Side-chain requirements of a minibinder against a DUF1284 protein

The target is a DUF1284 domain-containing protein from Hyphomicrobiales, and the binder is a helical miniprotein of 91 residues.

Target sequence: MTIRLRPHHLLCMLTYVGKGYSAAFVDNYDRIAARLSAGEDMLIVEGPDDICGPVADTDGSHCRTESVSTRDAQAAADAGALLGQTIRPGLALSLTGTQIEALRSAFRTGHIRPACAGCEWSALCTQIADGGYRDVRINVQASGSLSGAGTEKIHPRPADAAT

Starting binder sequence: QPFDLDLMDRVMENLDGDMALGKAKMRVINAILKRNALRSKRRKSRADRREIRALSREIRRLIRKFRRMARKRVKSKRNAREAVRLIREMA

Modelled complex:
């Protein structure tokens, strides 16, 4: 399966701690967070993506607005420059743990956050980044499988945010 | 008196979620976190103190807006008694 992701969600996912617009949004995002943490590929899309699914057609949705599309373009440019590749709709993308760390480092300094201007989440995302990403739910590990041994290792649990 | 942020999440657990109500919640949280950041400064200017007061007024306005929006959704959803109870608790 491939996760459909719009560009500015490459930034939002860095600070996801289990908070969202609704309970259905959070349930969906938690499933996507687990898939991303397992290293699942993404397809970059225009418009509403898999994260938006539970709220895209609900009252007050901004998922199809031009202002959010402008944020997508800005985020694609900033993340693409950092990752060294052009990010646009149609790109198949996977992110390593090292790339996620690079994105989080740049996010903490503010260098890739022009797309976040005016976002209702901005202060929470800043607080999470300033706190060292302690309770984030998207964590990509270098290896989750055994090499030659035939037994499963127990992965370290990511720290959960109190919700 | 600190506002209990969990109350908004508990209200929304009892309603059909939509993006408008979710945004109203996040605007409350965003304003509170901005005020917390200003309140934590070791030294506060006159401008800082004015902004803290302005944010306090804005937070009350945003909470009232969230409550109104939640009440409208209770009227459109049967069996939302817990949501009504929790909305009253925000007062």
């Amino acid at each position: 399966m491939t996760i459909r992701l719009r560009p500015h969600h490459l930034l939002c996912m860095l600070t996801y701690v289990g908070k969202g617009y609704s309970a259905a949004f959070v349930d969906n995002y938690d499933r996507i967070a687990a898939r991303l943490s397992a290293g699942e590929d993404m397809l970059i899309v225009e418009g509403p993506d898999d994260i938006c699914g539970p709220v895209a057609d609900t009252d007050g949705s901004h998922c199809r607005t031009e202002s959010v599309s402008t944020r997508d373009a800005q985020a694609a440019a900033d993340a693409g420059a950092l990752l060294g590749q052009t990010i646009r709709p149609g790109l198949a993308l996977s992110l390593t743990g090292t790339q996620i760390e690079a994105l989080r480092s740049a996010f903490r300094t503010g260098h890739i956050r022009p797309a976040c201007a005016g976002c209702e989440w901005s202060a929470l995302c800043t607080q999470i980044a300033d706190g060292g990403y302690r309770d984030v739910r998207i964590n990509v590990q270098a290896s989750g499988s055994l090499s030659g041994a035939g037994t499963e290792k127990i992965h370290p649990r990511p720290a959960d945010a109190a919700t | 008196q600190p506002f209990d942020l969990d109350l908004m999440d508990r209200v929304m657990e009892n309603l059909d979620g939509d993006m408008a109500l979710g945004k109203a919640k996040m605007r409350v949280i965003n304003a509170i976190l901005k005020r917390n950041a200003l309140r934590s400064k070791r030294r506060k200017s006159r401008a800082d103190r004015r902004e803290i007061r302005a944010l306090s007024r804005e937070i009350r306005r945003l909470i009232r807006k969230f409550r109104r929006m939640a009440r409208k959704r209770v009227k459109s959803k049967r069996n939302a008694r817990e949501a009504v109870r929790l909305i009253r608790e925000m007062a």

The site comprises the target's loop segments V17 to S22 and V55 to H62, together with E120 and the helix from W121 to Q127. The starting binder meets it mainly through helix 2, from M19 against target Y21 and V55 to L33 against target A123 and L124.

All structures here are computer models, and every effect on binding is predicted from them rather than measured. Each step mutates the best design so far and is compared with it.

1. D18->S and N30->K together are predicted to be very harmful. Binder D18 lies in a loop near the like charge of target D59, while N30 on helix 2 rests against target E120 and hydrogen-bonds to the A123 backbone. The variant cannot be placed reliably on the target, and neither mutation can be blamed alone.

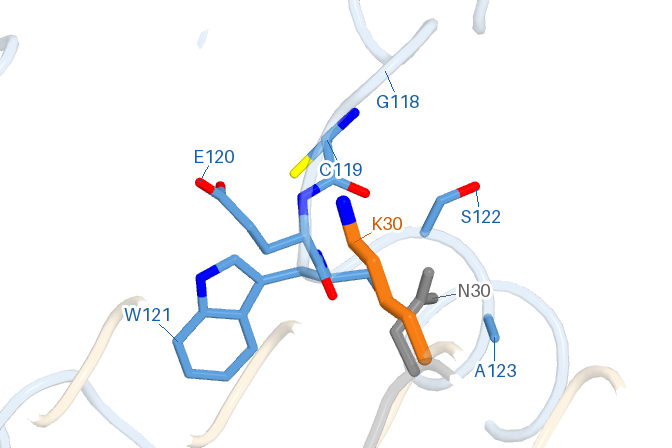
N30->K near target E120, W121 and A123, with the variant laid onto the earlier pose, the old side chain gray, the new one orange and target residues blue. Only one of the repeated predictions is pictured each time, with dashes for its possible hydrogen bonds; the discussion ignores those that don't recur across predictions.

2. D6->Y, on helix 1, is predicted to be harmful. Neither the aspartate nor the tyrosine keeps a steady hold on the target, so the contacts do not explain the result.

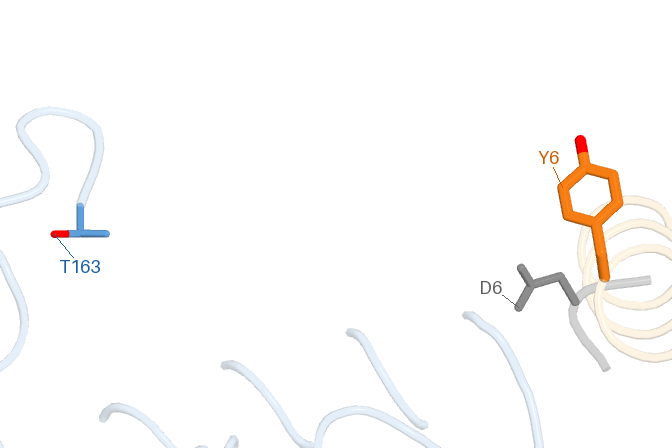
D6->Y, shown with target T163.

3. For M26->Y, on helix 2, the prediction is strongly harmful. The methionine lies against target E120 and W121, whereas the tyrosine variant has no dependable bound arrangement. A rigid ring probably cannot fit where the flexible chain does.

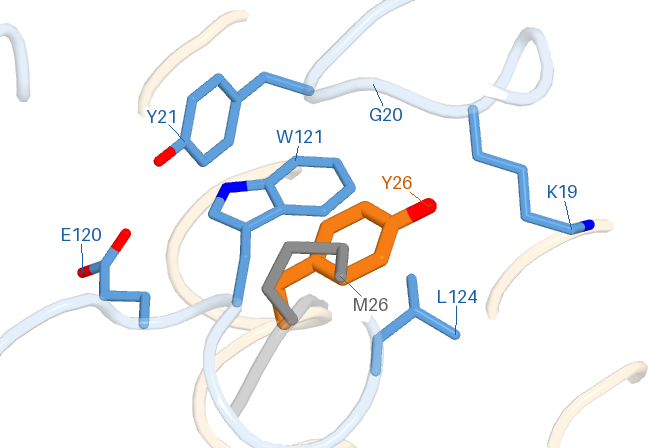
M26->Y among target Y21, E120 and W121.

4. A20->E is predicted to be very harmful. This helix 2 alanine sits against target D59, their backbones joined by a hydrogen bond. With glutamate the binder's placement becomes uncertain, plausibly because a larger, negative side chain crowds and repels that aspartate.

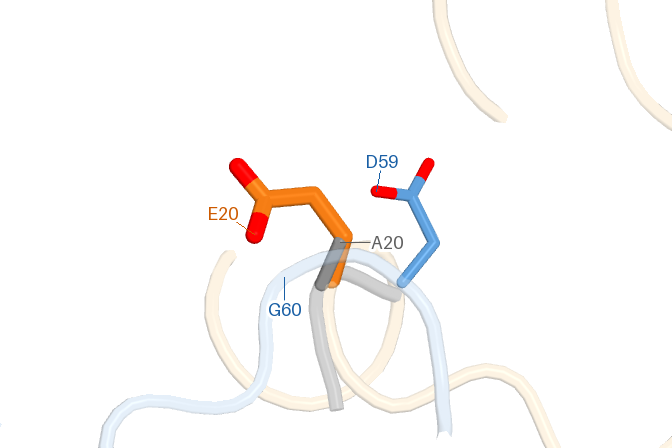
A20->E beside target D59 and G60.

5. L33->A, on helix 2, is predicted to be helpful and is carried forward. Leucine touches target A123 and L124, while alanine touches A123 and Q127. Elsewhere, binder D6 gains a salt bridge to target K19, binder M26 reaches target G20 and Y21, and binder D18 leaves the like-charged target D59, although binder M19 loses its backbone bond to target T58. The benefit may come from this wider resettling.

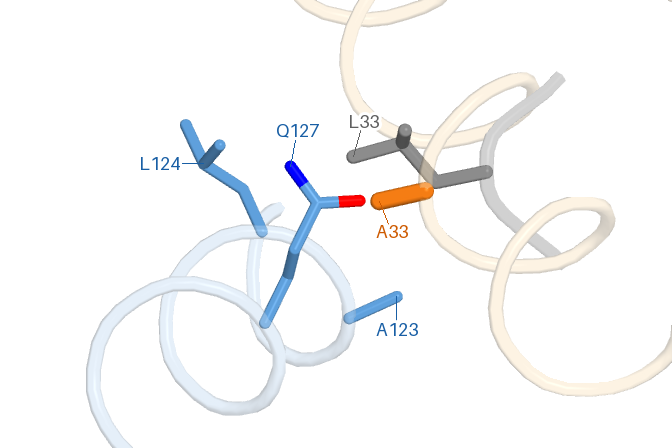
L33->A with target A123, L124 and Q127.

6. A harmful effect is predicted for I29->V, on helix 2. Both side chains meet target L124, but the salt bridge from binder D6 to target K19 disappears. That loss, or the smaller hydrophobic surface of valine, may be responsible.

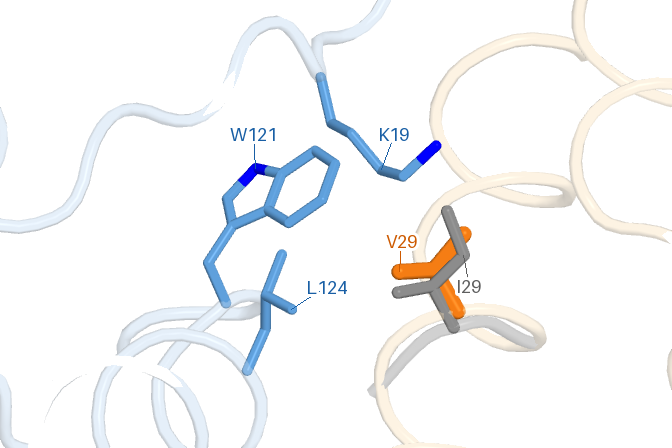
I29->V with target K19, W121 and L124.

7. N30->P is predicted to be severely harmful. In the best design so far, the asparagine hydrogen-bonds to the target backbone at E120, A123 and L124 and leans on W121 and A123. Proline, which cannot donate hydrogen bonds and tends to distort helices, yields no trustworthy model of the complex.

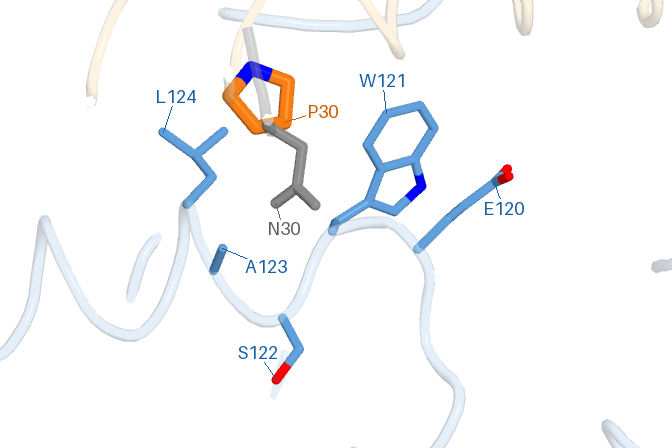
N30->P beside target E120 to L124.

8. With N30->H, the predicted effect is very harmful. The asparagine's bonds to the target backbone give way to an unresolved binding mode. Histidine can form hydrogen bonds, but its ring presumably has the wrong size and geometry for this spot.

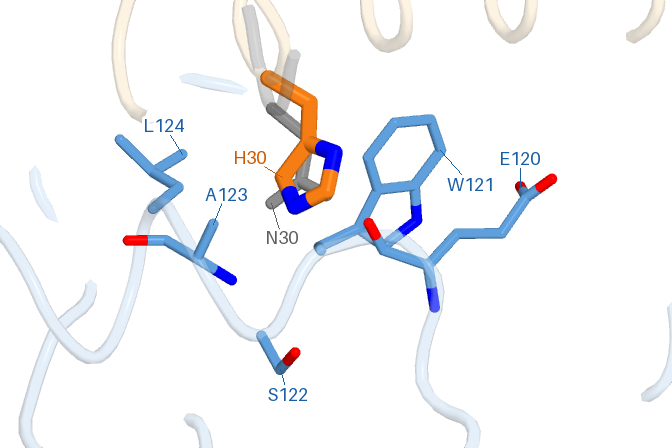
N30->H with target E120, W121 and A123.

9. N30->M is predicted to be highly harmful, and again no reliable complex emerges. Methionine is flexible and suits a helix, yet lacks the amide that bonds to the target backbone. Taken together, the replacements suggest that this position needs both compactness and well-placed hydrogen bonds.

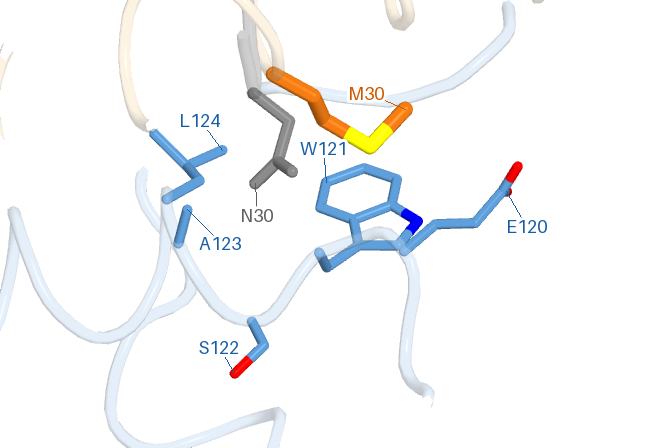
N30->M facing target W121, A123 and L124.

10. M12->N and K34->Q are jointly predicted to be helpful, and both are kept. On helix 1, M12 only grazes target Y21, whereas N12 hydrogen-bonds to the target G20 backbone. On helix 2, Q34 retains little of the lysine's contact with target A123. The binder shifts, bringing its L5 onto target K19 and L124 and its M8 onto K19, while the losses include its D6 salt bridge. The new hydrogen bond is a plausible contributor, but the two mutations are not tested separately.

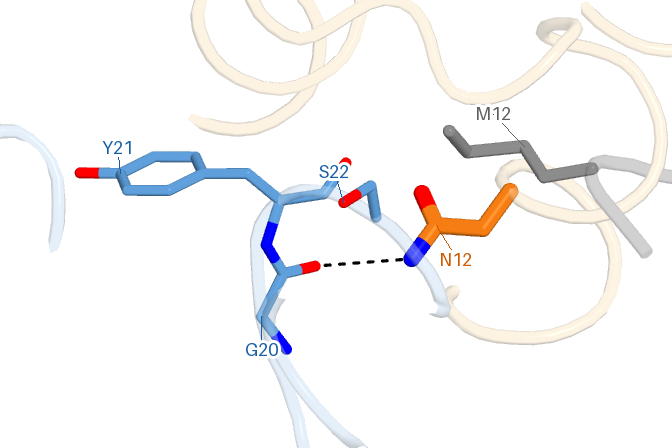
M12->N beside target G20, Y21 and S22.

11. K25->R, on helix 2, is predicted to be very harmful. Arginine preserves the lysine's hydrogen bond to the target G20 backbone but brings its positive charge close to target K19. The binder moves, its L5 and M8 lose contact with that lysine, and L5 also leaves target L124. Repulsion and extra bulk may be dislodging helix 1.

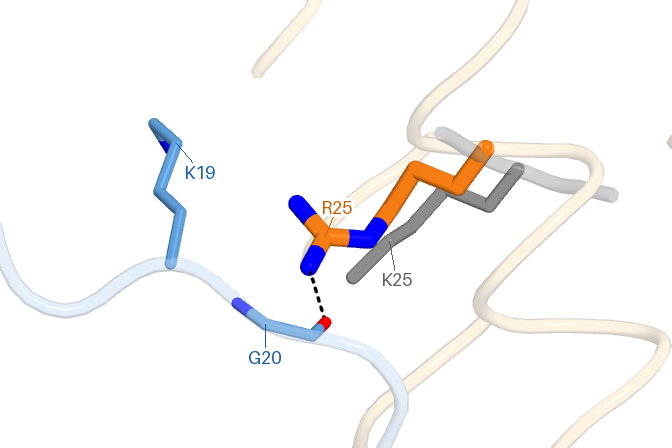
K25->R near target K19 and G20, with the old binder laid onto the new pose.

12. The prediction for L5->H is strongly harmful. Leucine spans target K19 and L124, while histidine meets V17 instead, and binder M8 parts from target W121 and L124. The more polar ring seems to disrupt a hydrophobic patch, which added contacts at binder N12 and N30 do not offset.

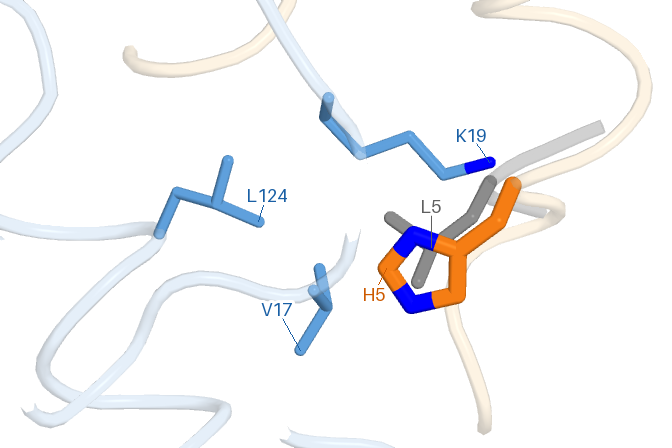
L5->H with target V17, K19 and L124.

13. M19->R is predicted to be very harmful. Arginine keeps the methionine's contacts with target Y21 and V55 and adds D59, so the contacts alone do not explain the outcome. One possibility is the cost of partly burying a charge against hydrophobic side chains.

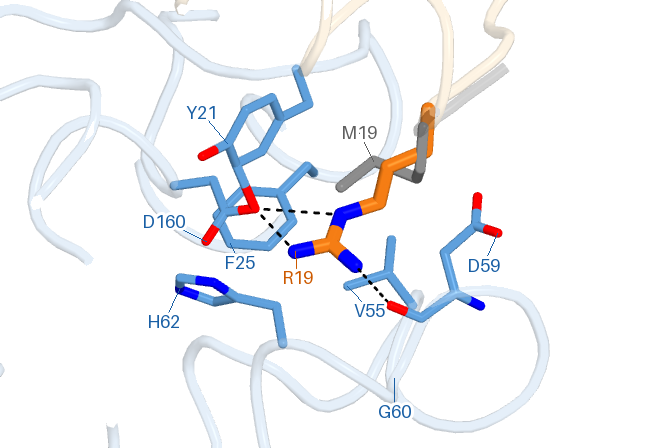
M19->R among target Y21, V55, D59 and H62.

14. K23->R, on helix 2, is predicted to be harmless, but brings no gain and is not kept. Both residues lie against target Y21, though arginine gives up E120. Binder D6 regains its salt bridge with target K19 while binder M8 loses target L124, so the changes may roughly cancel.

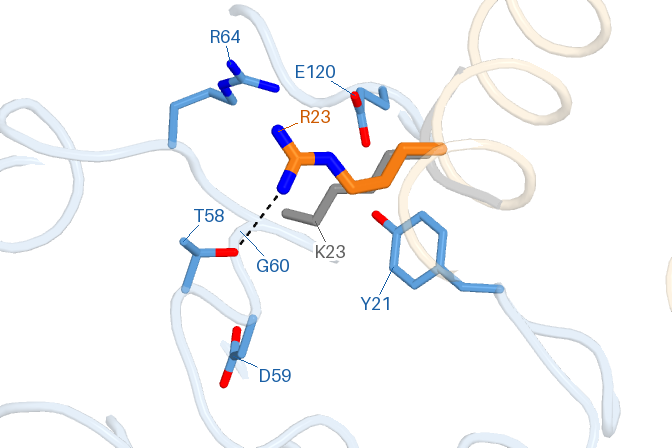
K23->R with target Y21, G60 and E120.

15. Q1->M is predicted to be neutral, and the glutamine stays. It only brushes target Q127, and methionine finds no lasting partner, as might be expected at a loose chain end.

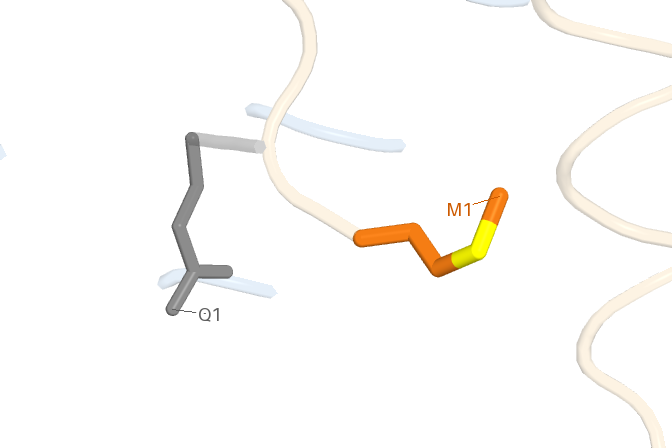
Q1->M, with the old binder laid onto the new pose and no target residue near enough to draw.

16. G22->N and M26->V, both on helix 2, are together predicted to be very harmful. Beforehand, G22 just reaches target Y21, and M26 nestles among target Y21, E120 and W121. Afterwards, the model cannot settle on a placement. Asparagine may crowd the interface, or the short, branched valine may leave a gap, but their effects cannot be separated.

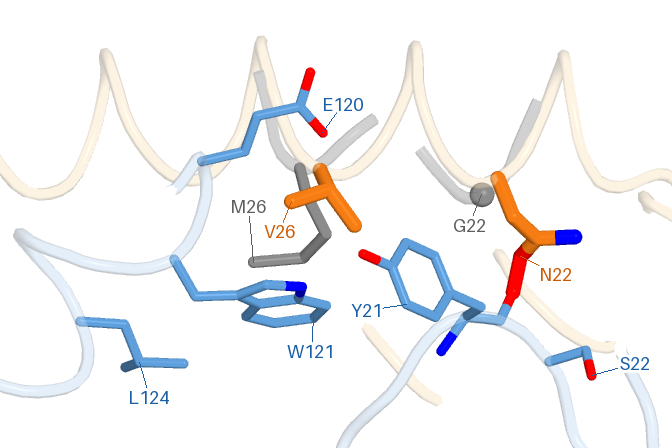
M26->V and G22->N with target Y21, S22, E120 and W121.

17. A33->L is predicted to be very helpful and is carried forward. Alanine now touches only target A123, and leucine adds L124, although binder M8 loses that residue and binder N30 loses a bond to the target S22 backbone. This reverses step 5, which suggests that the preferred size depends on context: the shift in step 10 may have positioned leucine to better advantage.

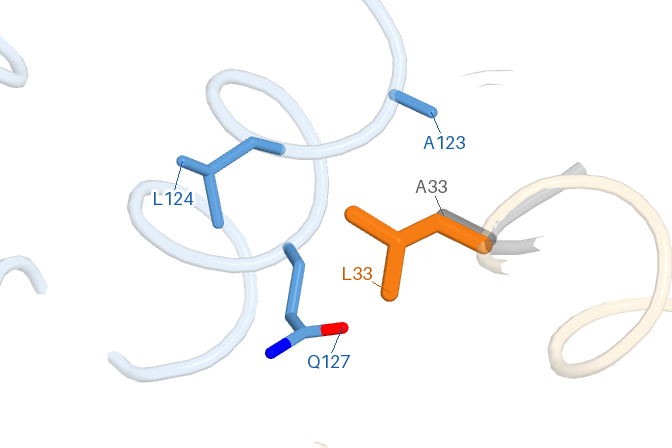
A33->L with target A123, L124 and Q127.

18. N12->Q is predicted to be highly harmful. Asparagine bonds to the target G20 backbone and rests on S22, whereas the longer glutamine bonds to the Y21 backbone. The binder shifts, its L5 and M8 lose contacts, and its D18 returns beside target D59. A single extra methylene appears enough to put helix 1 out of register.

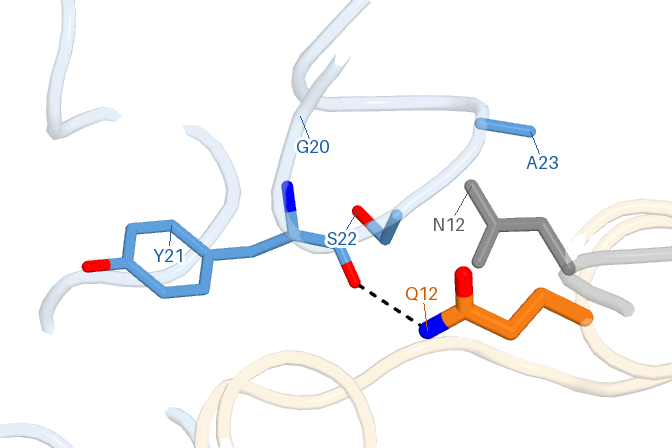
N12->Q beside target G20, Y21 and S22.

The best design overall comes from step 17. It differs from the start only by M12->N and K34->Q, is predicted to bind far better, and has a confidently modelled interface.

Final binder sequence: QPFDLDLMDRVNENLDGDMALGKAKMRVINAILQRNALRSKRRKSRADRREIRALSREIRRLIRKFRRMARKRVKSKRNAREAVRLIREMA

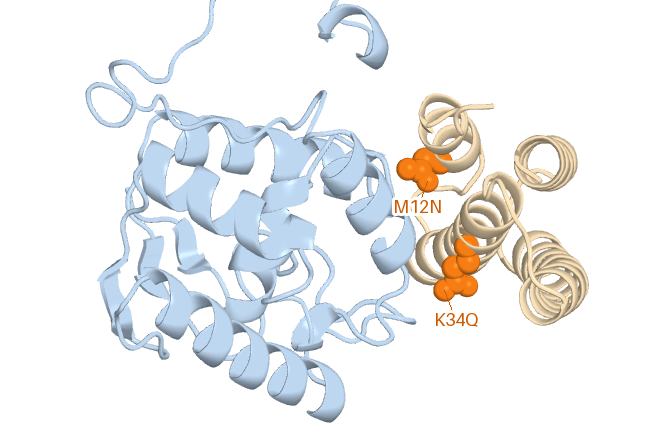
The final complex, with the target pale blue, the binder pale orange and the side chains changed by M12->N and K34->Q as orange spheres.

The predictions favor a binder whose helix 2 combines hydrophobic packing with hydrogen bonds to the target backbone. Flexible, nonpolar methionines suit position 19, against target Y21 and V55, and position 26, against target Y21, E120 and W121. Position 30 prefers asparagine, bonded to the target A123 backbone, and position 25 prefers lysine to arginine at target G20. With N12 and Q34 present in the binder, leucine at 33 is favored for covering target A123 and L124.

On helix 1, the favored design has a short amide at 12 for the target G20 backbone, and nonpolar L5 and M8 against target L124, K19 and W121. Complementary charges complete the modelled interface, though their individual worth is mostly untested: binder D6 and D9 pair with target K19, binder K23 and R27 with target E120, and binder R73 with target D59. Methionine at binder position 1 and arginine at 23 are tolerated. The predictions argue against histidine at 5, tyrosine at 6 or 26, glutamine at 12, arginine at 19 or 25, glutamate at 20, valine at 29, and every replacement tried at 30.